A nanobody against an archaeal acetolactate synthase

The chemical problem at this site is that oily and charged groups lie side by side. The target, acetolactate synthase from a Nitrososphaerales archaeon, presents strands and loops on which phenylalanine rings mingle with serines, carboxylates and arginines. A binder has to cover nonpolar surface while finding partners for the polar groups it takes away from water.

The target sequence, possibly a single domain of the enzyme: MAVTQISVFVENKPGRFAEISTRLERAKVKTLAFCIADAGDFGIIRLVVNRPELATKALKGFAESSIHVIATSITKKFSVSKIAVLLRSKKINIDYAYTSTKPIGGNPTLILRVDDIARTEKALKEKGAKVLVQEDLS

The starting nanobody: QVQLQESGGGLVQAGGSLRLSCAASGNTDSSAPMGWYRQAPGKEREFVAAIFSRGITRYADSVKGRFTISRDNAKNTVYLQMNSLKPEDTAVYYCASLETQYWGQGTQVTVSS

Folding the sequences together gives this model.
């Protein structure tokens, strides 16, 4: 299964990330990667978690959406720049990227939002990069 | 890449109604948050309305109670019902993917007094 990102759209007010983090912790959901982005009229809190369905329940009432992302291991052979160059050579657009908070399976993990998940997975695997699936995050 | 196509704009008298449509094509997530923005000549693009998962919606104060955003997931289409139109609603209206901030080409709405 492709890795799920939960995007939470919040008003730009203090305390929203703390509330979201607390709800996830109380539901025993682990946050493996996150970032916070400014989309002008909204803040966007992006989360990759071990249990997306449980996270969605814990975040009932927030304006949220689930989308698929690529999760790939950062290694000496597959640095951030080497991954970016590979995807450029395949004309794959990267909308945004962030990293895991801790290593997953011994490696930092790069999270990528791309326009074509299947083509990106194929390109990375053909070069021998490790691409995670949601089951790897449980 | 998501392709966004707006339609339904036109000329309407003040007090009238229009319904805008935004058809999304390509490999789309049907629950992805979508929105409408508008830009009048000489002004900055401004937020109008958004729709999120499970039917959650948000509106700019200037359009609350007059405009309604809705979605038909089977058709991959987002709608903006605009009632009680005013001359200040005259603008090019853009459909947008909120997660990636892609915009369509826009549709002109002109409200005559």
């Amino acid at each position: 299964m492709a890795v799920t990102q939960i995007s939470v759209f919040v008003e730009n007010k203090p305390g929203r990330f703390a509330e979201i983090s607390t709800r996830l912790e109380r539901a025993k959901v682990k946050t493996l990667a996150f970032c916070i982005a400014d989309a002008g009229d909204f803040g966007i809190i992006r989360l990759v978690v071990n249990r997306p369905e449980l996270a969605t329940k814990a975040l009932k009432g927030f304006a949220e959406s689930s989308i698929h992302v690529i999760a790939t291991s950062i290694t000496k052979k597959f640095s951030v720049s080497k991954i970016a160059v590979l995807l450029r050579s395949k004309k794959i657009n990267i909308d945004y990227a962030y990293t895991s908070t801790k290593p997953i399976g011994g490696n930092p993990t790069l999270i990528l939002r791309v326009d074509d998940i299947a083509r990106t997975e194929k390109a990375l695997k053909e070069k021998g990069a490790k691409v995670l699936v949601q089951e790897d995050l449980s | 890449q998501v392709q966004l196509q707006e339609s339904g704009g036109g000329l309407v008298q003040a007090g009238g109604s229009l319904r805008l449509s935004c058809a999304a094509s390509g490999n789309t997530d049907s629950s992805a948050p979508m929105g409408w923005y508008r830009q009048a000549p000489g002004k900055e693009r401004e937020f109008v309305a958004a729709i999120f998962s499970r039917g959650i919606t948000r509106y700019a104060d200037s359009v609350k109670g007059r405009f309604t955003i809705s979605r038909d997931n089977a058709k991959n289409t987002v709608y903006l019902q605009m009632n009680s139109l005013k001359p200040e609603d005259t603008a090019v209206y853009y459909c947008a993917s909120l997660e990636t901030q892609y915009w369509g080409q826009g549709t002109q709405v002109t409200v005559s007094s």

All structures here, and all gains, losses and ties, are computed rather than measured. Numbering runs sequentially along each chain and follows no antibody scheme. Each variant is made from the best design so far and compared with it, and mutations are always in the binder.

Variant 1 is Arg58Ile + Glu99Val. Arg58 in CDR2 only grazes target Phe42 and Ala63. Glu99 in CDR3 hydrogen-bonds to target Gln5, Ser7 and Tyr96, lies against Ile67 and Tyr96, and holds Arg46 by a salt bridge and a backbone hydrogen bond. The pair is expected to hurt badly, and no reliable binding mode emerges. Valine cannot replace the carboxylate's polar bonds, which is the likelier cause, though the mutations are not separated.

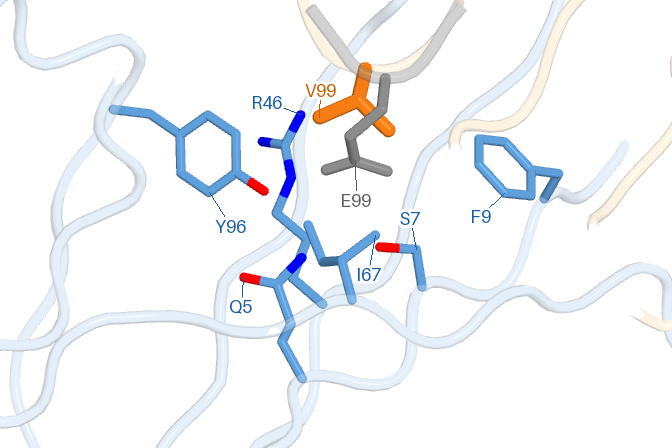
Glu99Val, with the old side chain gray, the new one orange, and target residues including Ser7, Arg46 and Tyr96 blue. Dashes in these pictures mark polar contacts in a single prediction; the text follows the consensus of the predictions, so the two can differ.

Variant 2, Phe52Arg + Ile56Val, changes CDR2, where Phe52 rests on target Phe9, Phe42 and Ala63, and Ile56 also meets Ala63. This is expected to hurt severely. The nanobody cannot be placed with confidence, plausibly because a charged group suits that nonpolar patch poorly, although shortening Ile56 may contribute.

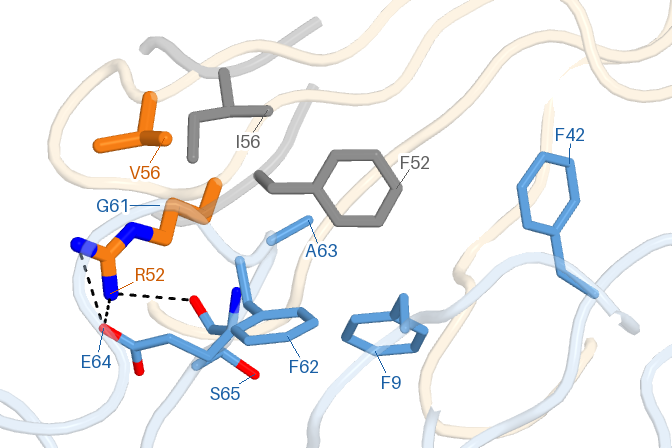
Phe52Arg + Ile56Val beside target Phe9, Phe42 and Ala63.

Variant 3 makes Asp29Pro in CDR1, where the aspartate leans on target Ile67. It is expected to make little difference and is not kept. Proline finds no lasting partner, binder Ser53 loses its backbone bond to target Glu64, and binder Glu99 stops packing against target Tyr96. The Ile67 contact seems to be worth little in this design.

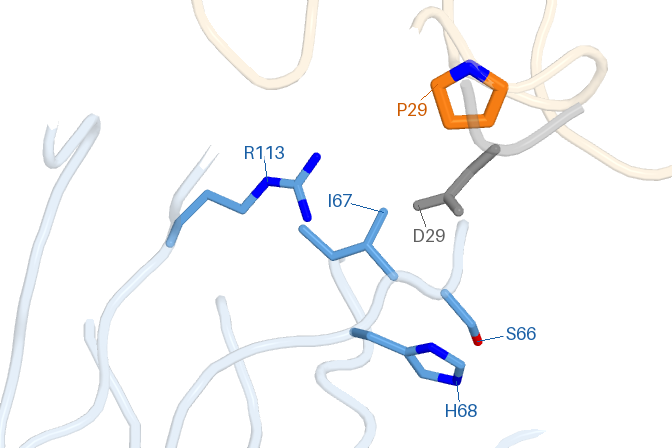
Asp29Pro with target Ser66, Ile67, His68 and Arg113.

Variant 4 combines Phe52Asn + Tyr102His. Phe52 covers target Phe9, Phe42 and Ala63, while Tyr102 in CDR3 just brushes target Asn93 and Asp95. The combination is expected to hurt greatly and yields no convincing complex. A small amide is probably a poor substitute for a ring among rings, but the histidine's share is unknown.

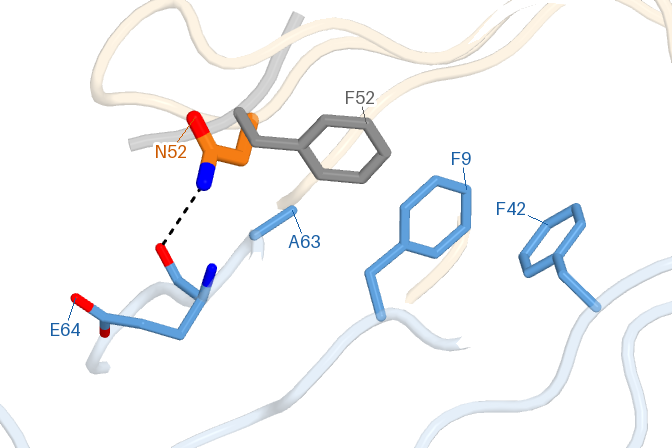
Phe52Asn with target Phe9, Phe42, Ala63 and Glu64.

Variant 5, Leu98Tyr, replaces a CDR3 leucine that sits against target Phe9. The mutation is expected to hurt. With the binding mode now uncertain there are no new contacts to read, but a rigid ring tipped with a hydroxyl may not fit the space leucine occupies.

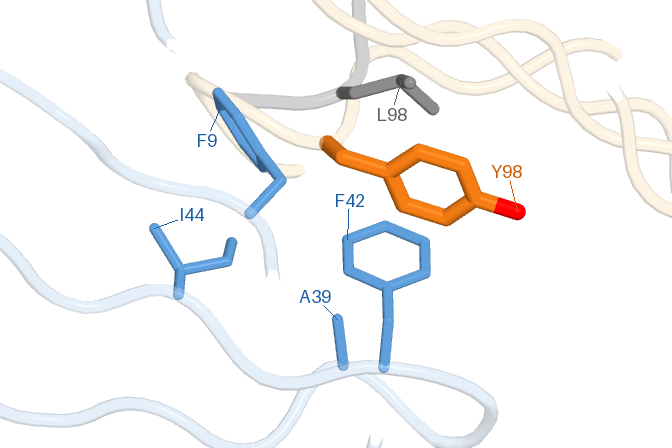
Leu98Tyr among target Phe9, Ala39, Phe42 and Ile44.

Variant 6 is Pro33Tyr, at a CDR1 proline nestled against target Phe9 and Ser65. Tyrosine here is expected to hurt, and it leaves the nanobody without a dependable placement. Crowding is a reasonable guess, since the new side chain is much larger.

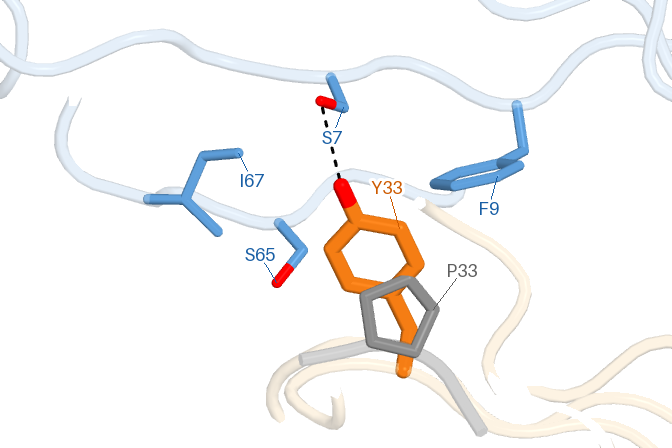
Pro33Tyr with target Ser7, Phe9, Ser65 and Ile67.

Variant 7 brings Ser31Gly + Glu99Asp. Ser31 in CDR1 skims target Ser65 and Ser66, and Glu99 bonds to target Gln5, Ser7, Arg46 and Tyr96. Together they are expected to help greatly, and both are carried forward. Asp99 gives up target Gln5 and Ile67 but keeps Ser7, Arg46 and Tyr96, while the Gly31 backbone hydrogen-bonds to target Ser65. Binder Asp29 gains a hydrogen bond to target His68, and binder Arg58 one to the target Gly61 backbone, though binder Phe47 and Ile56 lose some packing. A shorter acid and a more pliable CDR1 may let the loops seat better, but neither mutation can be credited alone.

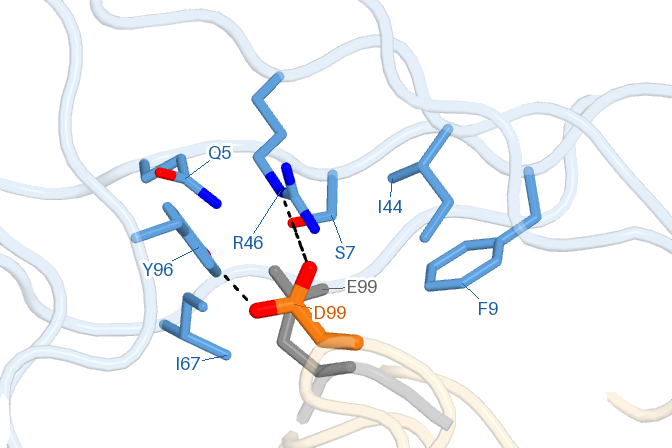
Glu99Asp with target Gln5, Ser7, Arg46 and Tyr96.

Variant 8 is Pro33His + Tyr102Ser. Pro33 still touches target Phe9 and Ser65, and Tyr102 now hydrogen-bonds to target Asn93 and Asp95. The changes are expected to hurt a great deal, and no trustworthy pose results. Histidine may crowd position 33, as tyrosine seemed to, and serine may be too short to preserve the bonds of Tyr102.

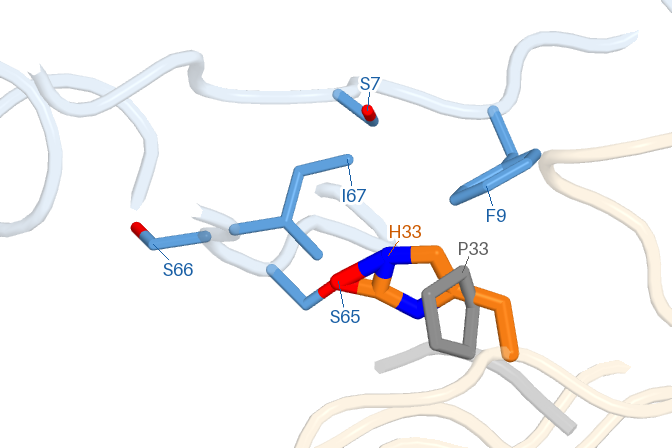
Pro33His near target Phe9, Ser65 and Ile67.

Variant 9 makes Phe52Glu, at a ring that currently lies against target Phe9, Ala63 and Glu64. This single mutation is expected to hurt severely, leaving the complex ill defined. It ties a loss directly to position 52, probably because glutamate removes aromatic packing and brings a negative charge toward nonpolar surface and target Glu64.

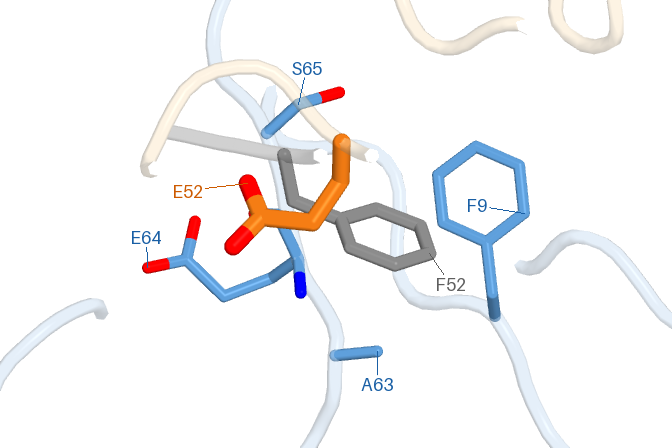
Phe52Glu with target Phe9, Ala63, Glu64 and Ser65.

Variant 10, Gly31Leu, adds a side chain where the binder backbone bonds to target Ser65. It is expected to hurt badly. Leucine has no stable contact, and the Ser65 bond goes, as do those from binder Asp29 to target His68 and binder Arg58 to target Gly61. Binder Phe47 and Phe52 gain packing against target Phe42, which suggests that bulk at position 31 shifts the whole nanobody.

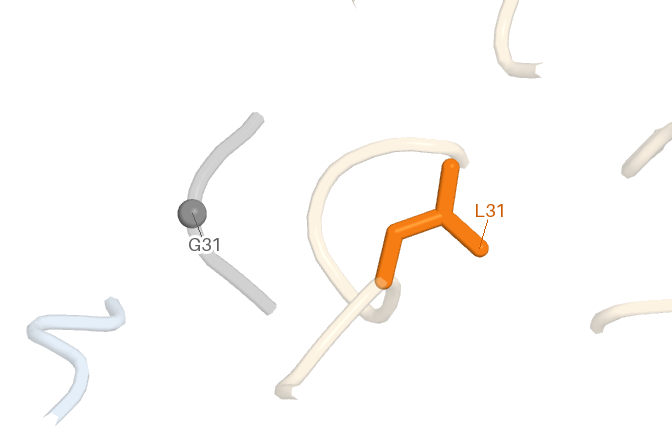
Gly31Leu, with the previous binder superimposed on the new pose.

Variant 11 pairs Pro33Ala + Arg54Gly. Pro33 contacts target Phe9 and Ser65, while Arg54 in CDR2 touches target Thr56, salt-bridges to Glu64 and hydrogen-bonds to Ser66. The expected effect is neutral, and neither mutation is retained. Alanine still reaches Phe9, but glycine holds nothing, and the bond from binder Gly31 to target Ser65 disappears. New contacts from binder Ser53 to target Glu64 and binder Ile56 to target Gly61 may compensate. A small residue at 33 appears tolerable, at least in this pairing.

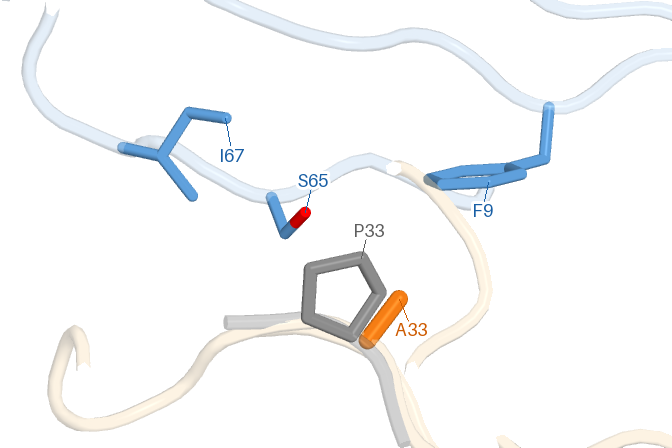
Pro33Ala beside target Phe9, Ser65 and Ile67.

Variant 12 is Ala32Glu, at a CDR1 alanine in only glancing contact with target Ser65 and Ile67. The glutamate is expected to help and joins the best design so far. It forms a salt bridge with target Arg113, which lets go of binder Asp29 and also gains a salt bridge from binder Asp99 and packing from binder Thr100. Fuller engagement of this arginine by CDR1 and CDR3 is the likely benefit.

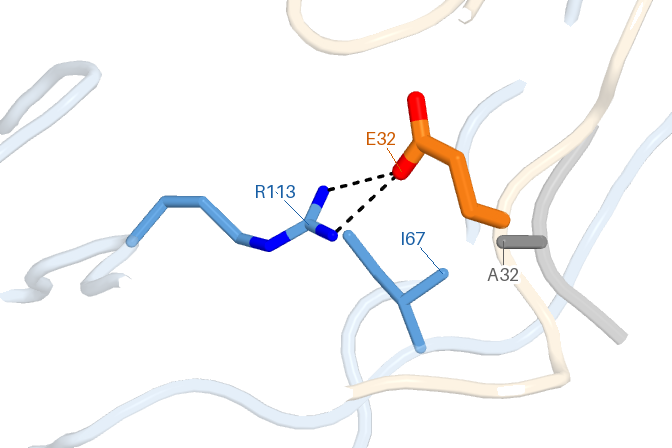
Ala32Glu with target Ile67 and Arg113.

Variant 13 is Ser53Asn + Tyr102Asp. Ser53 in CDR2 hydrogen-bonds along the target strand from Glu64 to Ser66, and Tyr102 bonds to target Asn93 and Asp95. These mutations are expected to hurt greatly. Asn53 stays well connected to the strand, but Asp102 sits close to target Asp95, and binder Asp99 loses its bond to target Ser7. Repulsion between the carboxylates is a plausible cause, though a cost from the asparagine cannot be excluded.

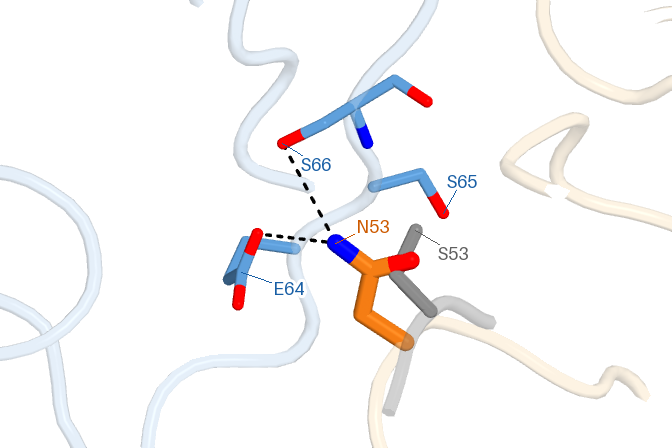
Ser53Asn alongside target Glu64, Ser65 and Ser66.

Variant 14, Thr28Phe + Asp29Leu, alters neighbours in CDR1. Thr28 has no regular partner, whereas Asp29 touches target Ile67 and bonds to the His68 backbone. The pair is expected to hurt severely. Phe28 scarcely reaches target Arg113, Leu29 engages nothing consistently, and binder Asp99 loses target Ser7. The loop seems to trade a polar contact for oily surface that the target does not cover.

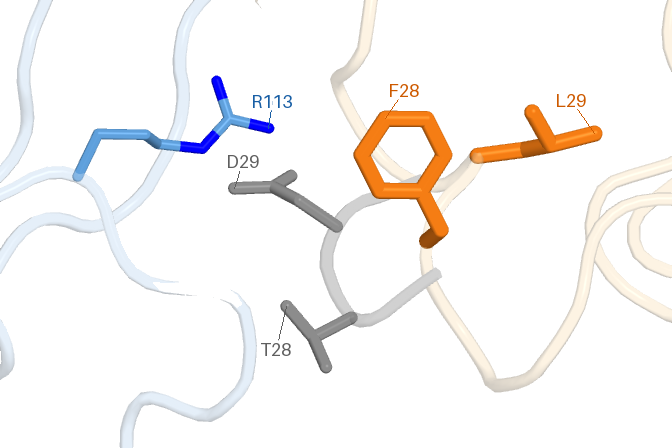
Thr28Phe + Asp29Leu with target Arg113, the previous binder superimposed on the new pose.

Variant 15 makes Leu98Met + Thr100Lys in CDR3. Leu98 lies against target Phe9 and Phe42, and Thr100 against target Asp95 and Arg113. This is expected to help, and both are kept. Methionine retains the two rings, while lysine forms salt bridges with target Asp95 and Asp115 despite the nearby positive charge of Arg113. The binder's Val2 backbone also bonds to target Asp115, and its framework Phe47 settles on target Asp41 and Phe42, although its Tyr102 loses target Asn93 and Asp95. The salt bridges are an attractive explanation, but methionine's flexibility could matter too.

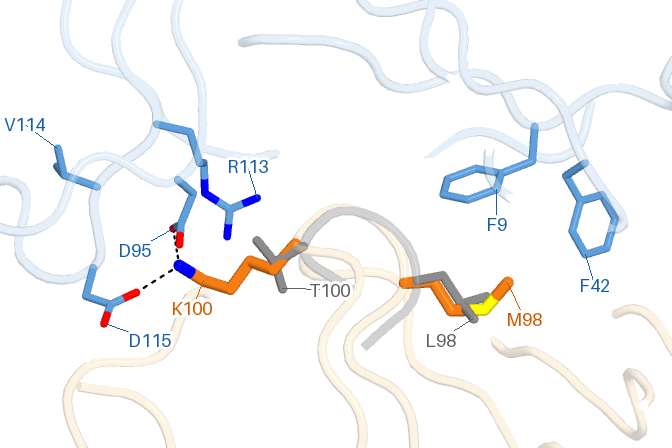
Leu98Met + Thr100Lys with target Phe9, Phe42, Asp95, Arg113 and Asp115.

Variant 16 is Phe52Val + Ser53Gln. Phe52 covers target Phe9 and Ala63, and Ser53 follows target Glu64 to Ser66. The change is expected to hurt a great deal. Valine reaches only Ala63, and glutamine keeps Ser65 and Ser66 but loses the backbone pairing with Glu64. CDR2 probably suffers from losing ring packing, strand pairing or both.

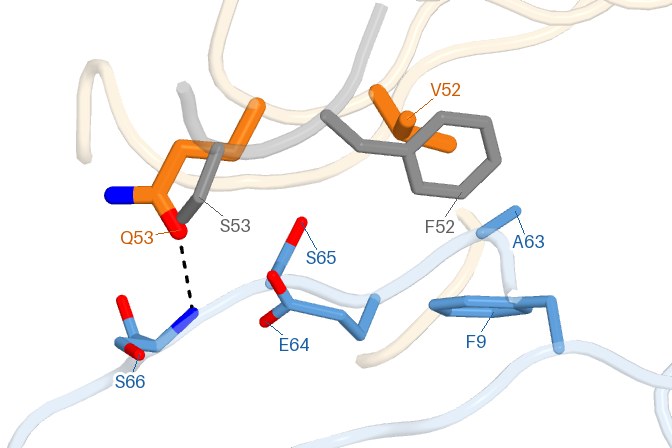
Phe52Val + Ser53Gln with target Phe9 and Ala63 through Ser66.

Variant 17 combines Arg58Lys + Met98Asn. Arg58 bonds to the target Gly61 backbone and touches Ala63, while Met98 meets target Phe9 and Phe42. Together they are expected to hurt badly. Lysine keeps only Ala63, asparagine still touches both rings, and binder Gln101 exchanges target Asp38 and Ile44 for Ala39. Burying an amide against phenylalanines may be costly even with contact preserved, and the lost Gly61 bond may add to that.

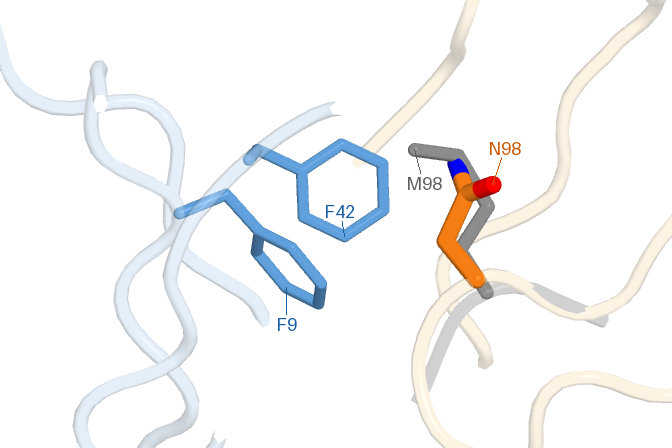
Met98Asn beside target Phe9 and Phe42.

Variant 18 is Ser53Gly + Gln101Arg. Ser53 runs along target Glu64 to Ser66, and Gln101 in CDR3 bonds to the target Asp38 backbone and rests on Ile44. The pair is expected to hurt greatly. Glycine preserves the backbone bonds to Glu64 and Ser65 but loses the Ser65 packing and the Ser66 bond. Arginine swings over to target Asp95 and Tyr96, salt-bridging to the former while approaching target Arg113. Lost contacts and crowded positive charge probably outweigh that bridge.

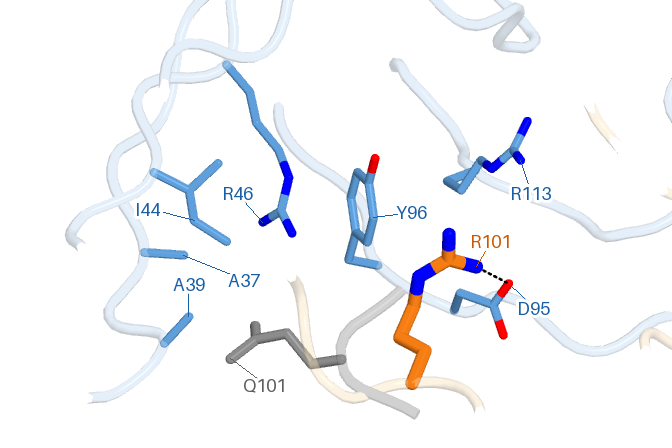
Gln101Arg with target Ile44, Asp95, Tyr96 and Arg113.

The best design overall is variant 15, which carries Ser31Gly + Ala32Glu + Leu98Met + Glu99Asp + Thr100Lys. It is predicted to be far better than the starting nanobody, and its interface is modelled with confidence.

Its sequence: QVQLQESGGGLVQAGGSLRLSCAASGNTDSGEPMGWYRQAPGKEREFVAAIFSRGITRYADSVKGRFTISRDNAKNTVYLQMNSLKPEDTAVYYCASMDKQYWGQGTQVTVSS

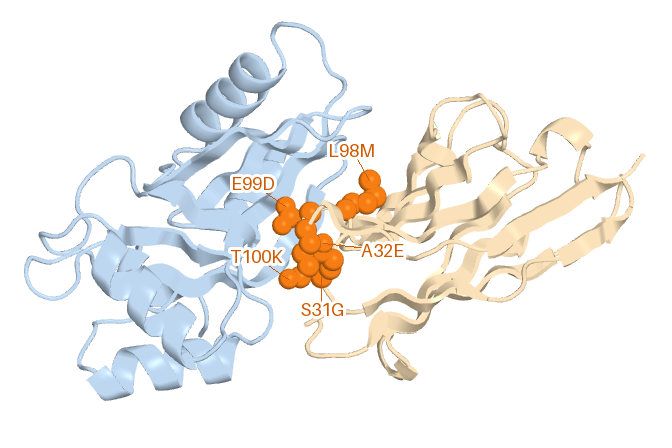
The final complex, with the target pale blue, the binder pale orange and side chains that differ from the start as orange spheres.

The predictions favor a binder that covers target Phe9 and its neighbours with nonpolar side chains of suitable size: phenylalanine at 52, methionine or leucine at 98, and proline or perhaps alanine at 33. Along the target strand from Glu64 to Ser66, they favor glycine at 31 and serine at 53, both of which hydrogen-bond through the backbone. Binder Arg58 and Gln101 also bond to the target backbone and look worth keeping, although, like Ser53, they are only ever changed alongside another residue.

On the charged side, the favored binder has aspartate at 99 facing target Ser7, Arg46 and Tyr96, glutamate at 32 facing target Arg113, and lysine at 100 reaching target Asp95 and Asp115. The predictions argue against bulk at 31 or 33, tyrosine at 98 and giving up the ring at 52. With less certainty, because the evidence comes from paired mutations, they also disfavor oily residues at 28, 29 and 99, asparagine at 98, arginine at 101 and an acid at 102.